A binder for this site on a helix-turn-helix transcriptional regulator from Rhodobacterales faces a mixed chemical problem. Short helices and loops place aromatic side chains and exposed backbone among both acidic and basic groups, so a partner has to cover nonpolar surface while accommodating the polar atoms beside it.

Target sequence: MSKSFRDALLEALEANNVSLQKVAAETGVSYEQLKKLKQGKSRSTNVDDALRVANFFGMSLDEFLQDESAKLRSEIVDLFDRLSASERDYLLKSARGLVGDQDPSPDQSR

The starting binder is a nanobody (VHH): QVQLVESGGGLVQVGGSLRLSCVVSGSILSLGNMGWYRQAPGKRREMVADIYIYGNTEYAGSVKGRFTISRDNAKKTSYLQMNNVKPEDTGVYYCRLMRRRQYWGQGTQVTVSS

Residues are numbered sequentially along each chain, not by an antibody scheme. All structures and binding changes described here are computed predictions, not measurements.

## Candidate 1

Y52→W enlarges a binder residue in CDR2 that has no persistent contact with the target. Evaluated for its predicted effect on binding, the swap is favorable. The tryptophan lies against target E26, N55 and F56, although binder I53 loses contact with target G58. The larger ring probably covers helical surface that tyrosine does not reach. W52 is carried forward.

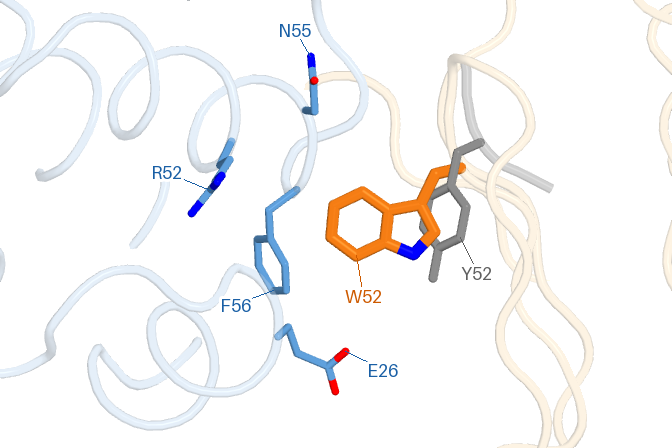
Y52→W beside target E26, R52, N55 and F56, with the old side chain gray, the new one orange and target residues blue. Here and below, any dashes link polar atoms that lie close in one sampled model; the text follows the consensus of the predictions, so the two can differ.

## Candidate 2

L29→R replaces a CDR1 leucine that only grazes target E63. Under this swap, predicted affinity moves upward. The arginine finds no lasting partner, while binder M98 gains contact with target V18. Direct contacts at position 29 do not explain the gain, which may come from a small shift in pose. R29 is kept.

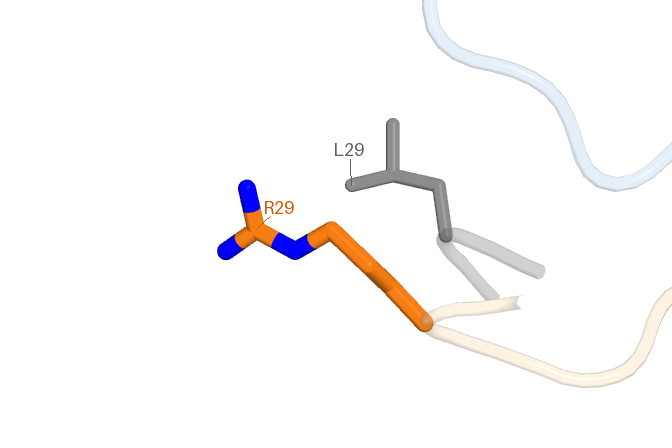
L29→R, with the old binder laid onto the new pose and no target residue close enough to draw.

## Candidate 3

M98→L alters a CDR3 methionine that rests against target N16, V18, F56 and F57. The predicted effect on target binding is unfavorable. Leucine retains only N16, and binder N56 loses contact with target E26. In this setting, the shorter, branched side chain seems to give up nonpolar contact without compensation. M98 stays.

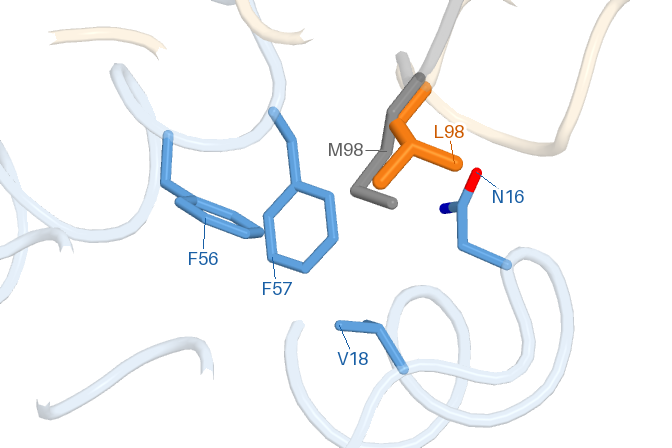
M98→L beside target N16, V18, F56 and F57.

## Candidate 4

E58→D shortens a binder acid at the end of CDR2 that forms a salt bridge with target K22 but also lies near the like charge of target E26. This variant is predicted to bind about as tightly as the best design so far. Aspartate keeps the bridge and avoids E26, which suggests that the nearby like charge costs little. The swap is not adopted.

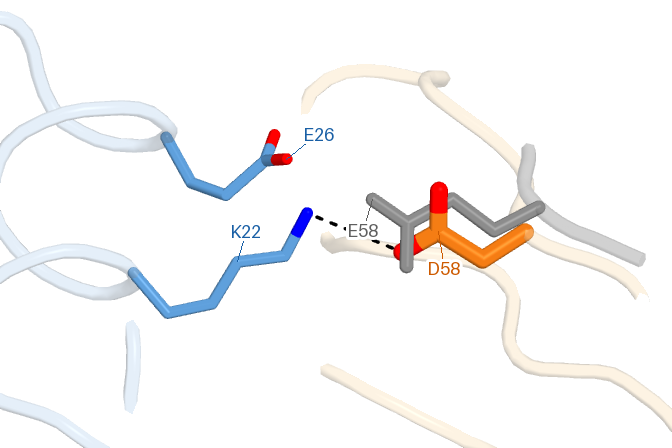
E58→D beside target K22 and E26.

## Candidate 5

I53→V + E58→D shortens two CDR2 side chains. Binder I53 touches target N55 and F56, and binder E58 pairs with target K22 near E26. Carrying both swaps, the binder is expected to be no different in strength from the best design so far. V53 touches only F56, and D58 keeps the salt bridge. Binder Y54 gains contact with target N55 and F56 and a hydrogen bond to the backbone of target R52, so losses and gains may cancel. Neither swap is kept.

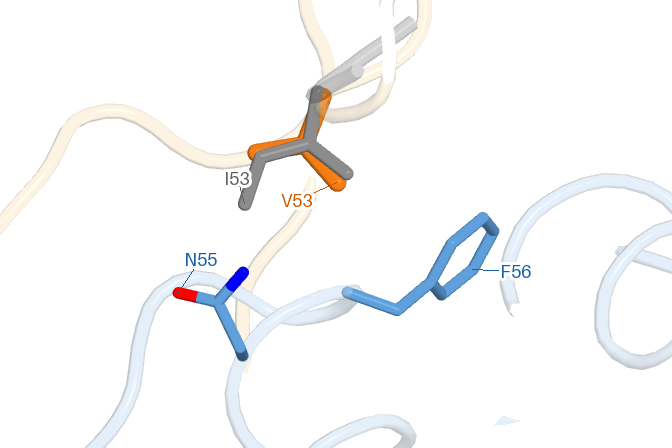
I53→V beside target N55 and F56.

## Candidate 6

E58→D + M98→L changes both the binder's partner for target K22 and the methionine lying against target N16, V18, F56 and F57. Evaluated together, the swaps are predicted to be strongly unfavorable. D58 still bridges to K22 but now stays near target E26, and L98 again reaches only N16. Binder R100 adds a hydrogen bond to the backbone of target F64. Lost methionine contacts probably contribute, but the contacts do not explain why the pair fares so much worse than either swap alone. Both are discarded.

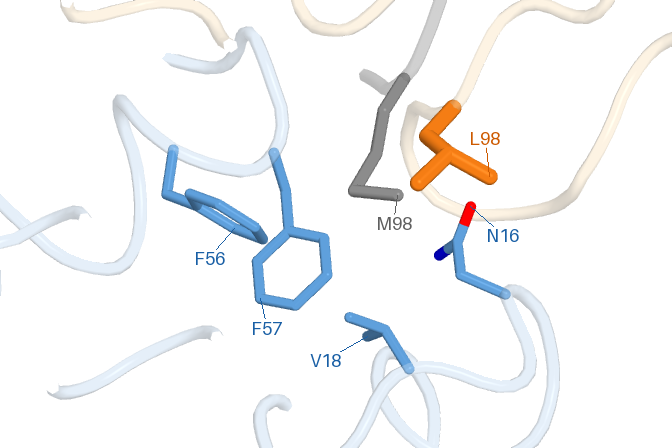
M98→L, made together with E58→D, beside target N16, V18, F56 and F57.

## Candidate 7

Y54→V replaces a CDR2 tyrosine that leans on target E26. Under this swap, predicted affinity moves sharply downward. The variant has no reliable placement on the target, so its contacts cannot be read. A small, branched side chain plausibly lacks the reach and flat surface that the ring offers this helical face. Y54 stays.

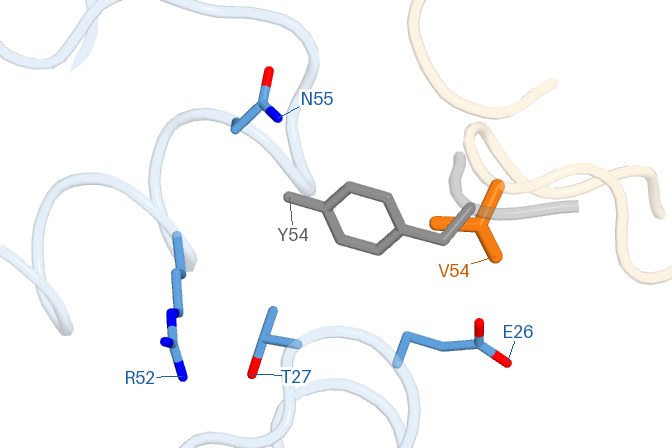
Y54→V beside target E26, T27, R52 and N55.

## Candidate 8

N33→G removes a CDR1 side chain that touches target F56 and hydrogen-bonds to its backbone. For binding to the target, the prediction is favorable. Glycine makes only slight contact with F56, but binder S30 gains a hydrogen bond to the backbone of target G58. Removing the side chain may let CDR1 settle closer to the target's main chain. G33 joins W52 and R29 in the best design so far.

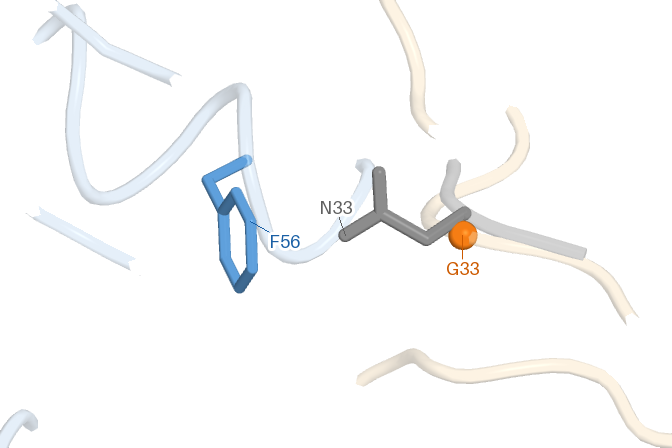
N33→G beside target F56.

## Candidate 9

W52→R puts a positive charge in place of the binder ring that covers target K22, E26 and F56. The variant is predicted to bind far less tightly than the best design so far. Arginine still touches F56 and forms a salt bridge with E26, but it also lies near the positive K22. CDR3 shifts as well: binder R100 trades its hydrogen bond to the target E63 backbone for contacts with target A8 and E11, and binder M98 loses target V18. A broad, neutral ring probably suits this spot between opposite charges better than a cation does. W52 stays.

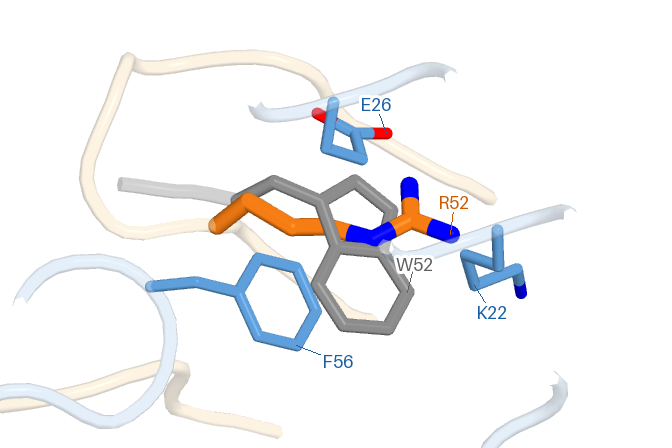
W52→R beside target K22, E26 and F56.

## Candidate 10

R100→Y replaces a well-connected CDR3 arginine. It touches target M59, forms a salt bridge with E68 and hydrogen-bonds to the backbone of E63 and Q66, though it lies near the positive K3. Carrying the tyrosine, the binder is predicted to be weaker than the best design so far. Only the M59 contact survives. The lost polar interactions apparently outweigh any relief from repulsion by K3, and R100 stays.

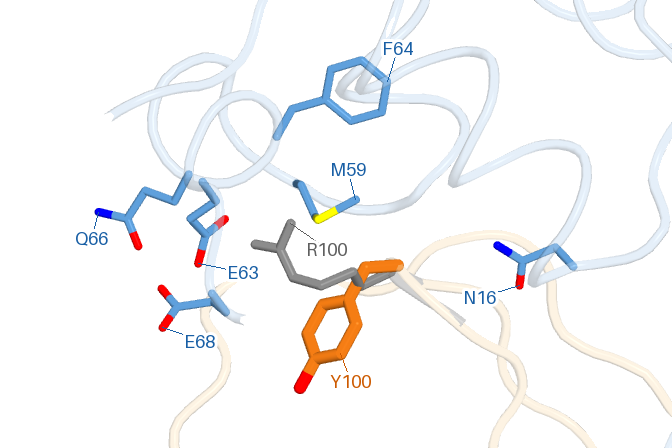
R100→Y beside target N16, M59, E63, F64, Q66 and E68.

## Candidate 11

R100→I puts an aliphatic residue in place of the same binder arginine, which engages target M59, E63, Q66 and E68. Evaluated for its predicted effect on binding, this swap is strongly unfavorable. Like tyrosine, isoleucine keeps only M59, suggesting again that nonpolar contact cannot replace the charge and hydrogen bonds. The contacts do not show why the penalty is larger here. The swap is discarded.

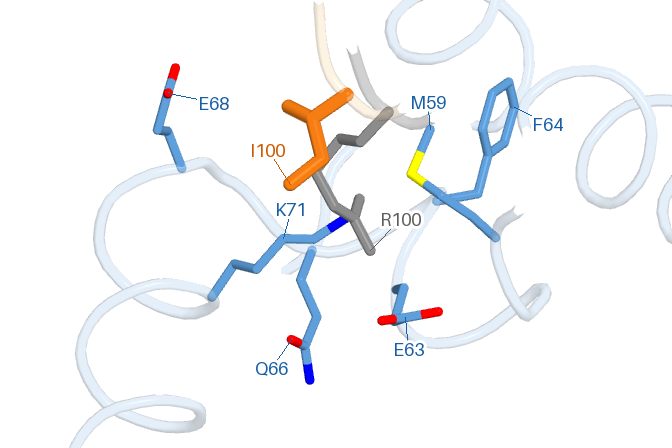
R100→I beside target M59, E63, F64, Q66, E68 and K71.

## Candidate 12

S30→P + G33→N changes two CDR1 residues. Binder S30 hydrogen-bonds to the backbone of target G58, while binder G33 just brushes target F56. Under the pair, predicted affinity moves downward. Proline lacks the serine hydroxyl and only skims G58. N33 recovers its earlier contacts with F56, and binder R100 gains a backbone hydrogen bond to target N16. Either the lost serine bond or the restored asparagine could be responsible, and neither swap is kept.

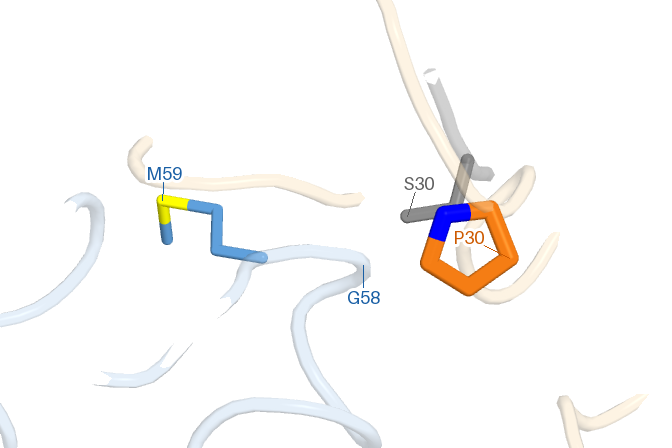
S30→P beside target G58 and M59.

## Candidate 13

G32→V + R100→P alters a CDR1 glycine that lightly touches target F56, F57 and G58, together with the CDR3 arginine that pairs with target E68. The predicted effect on target binding is strongly unfavorable. No dependable bound arrangement emerges. Proline removes the arginine's polar groups and constrains the loop, while valine may crowd CDR1, but their shares of the loss cannot be separated. Both are discarded.

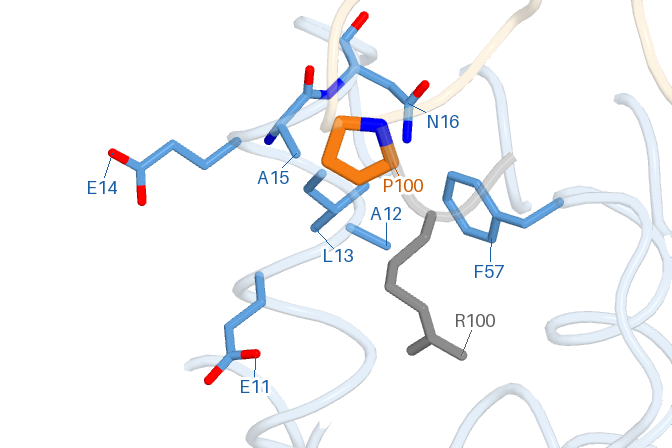
R100→P, with the variant laid onto the earlier design's pose, near target E11 through N16 and F57.

## Candidate 14

G32→S adds a small polar side chain to the binder where glycine skirts target F56, F57 and G58. This variant is predicted to bind less tightly than the best design so far. Serine contacts F57, but binder S30 loses its hydrogen bond to G58 and binder R99 loses its salt bridge with target E63. New contacts, from binder Y54 to target N55 and from binder R100 to target A8 and E11, do not compensate. Even a small side chain seems to disturb how the loops sit, so G32 stays.

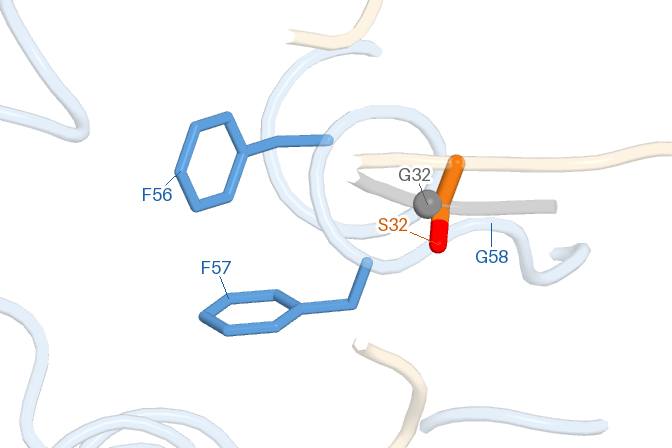
G32→S beside target F56, F57 and G58.

## Candidate 15

G32→F places a large ring at the same binder position, where glycine lies next to target F56, F57 and G58. Carrying it, the binder is expected to be weaker than the best design so far. The ring makes no sustained target contact. Binder R29 reaches target M59 and S60, but the bond from binder S30 to G58 disappears again, and binder M98 loses target V18 and F57. As with serine, the added side chain probably displaces CDR1. The swap is not adopted.

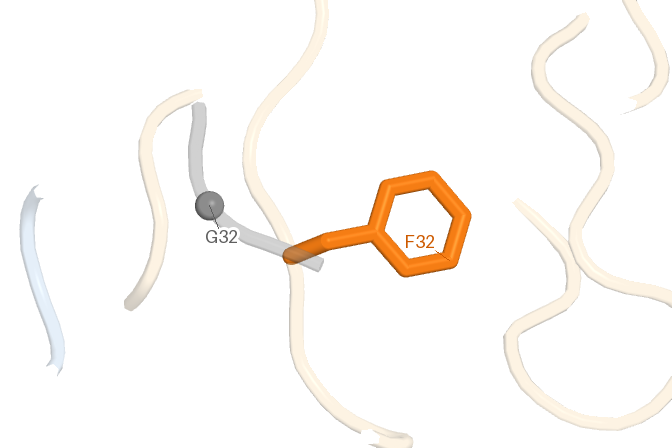
G32→F, with the old binder laid onto the new pose and no target residue close enough to draw.

## Candidate 16

I53→V + M98→L changes the CDR2 residue touching target N55 and F56 and the CDR3 residue touching target N16, V18, F56 and F57. Evaluated together, the swaps are predicted to be favorable. V53 keeps both of its contacts, while L98 again retains only N16. Binder Y54 now lies against target T27 and N55 and hydrogen-bonds to N55. Neither swap helped in earlier candidates, which still had binder N33. Together, and with G33 present, they may let CDR2 seat more fully, but neither can be credited alone. Both are kept.

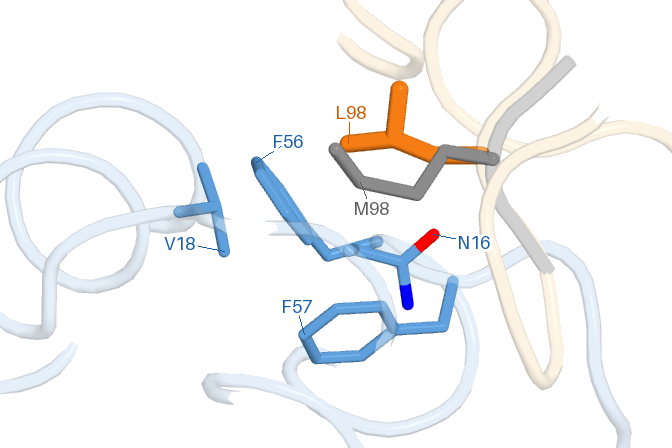
M98→L, made together with I53→V, beside target N16, V18, F56 and F57.

## The resulting design

The best design overall carries L29→R + N33→G + Y52→W + I53→V + M98→L. It is predicted to bind far better than the starting nanobody, and its interface is modelled with confidence.

Final sequence: QVQLVESGGGLVQVGGSLRLSCVVSGSIRSLGGMGWYRQAPGKRREMVADIWVYGNTEYAGSVKGRFTISRDNAKKTSYLQMNNVKPEDTGVYYCRLLRRRQYWGQGTQVTVSS

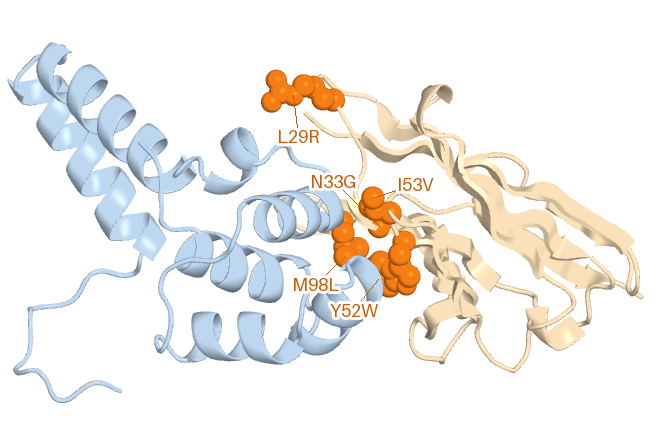
The final complex, with the target pale blue, the binder pale orange and side chains that differ from the start as orange spheres.

## What the target wants from a binder

The predictions favor aromatic CDR2 residues against the target helices: tryptophan at binder position 52 over target K22, E26 and F56, and tyrosine at 54 against target T27, R52 and N55. An acid at binder 58, either glutamate or aspartate, pairs with target K22. In CDR3, binder R99 and R100 meet target E63 and E68 and hydrogen-bond to nearby backbone, while binder Q102 uses its main chain to engage target A15 and N16.

CDR1 does best with glycines at 32 and 33, alongside S30, which bonds to the backbone of target G58. Arginine is preferred to leucine at binder 29, without an evident direct partner. Binder positions 53 and 98 carry nonpolar side chains whose best size depends on context, with L98 favored only in the design that also has V53 and G33.

The predictions argue against a cation at binder 52, valine in place of the ring at 54, uncharged replacements for R100 and added side chains at 32.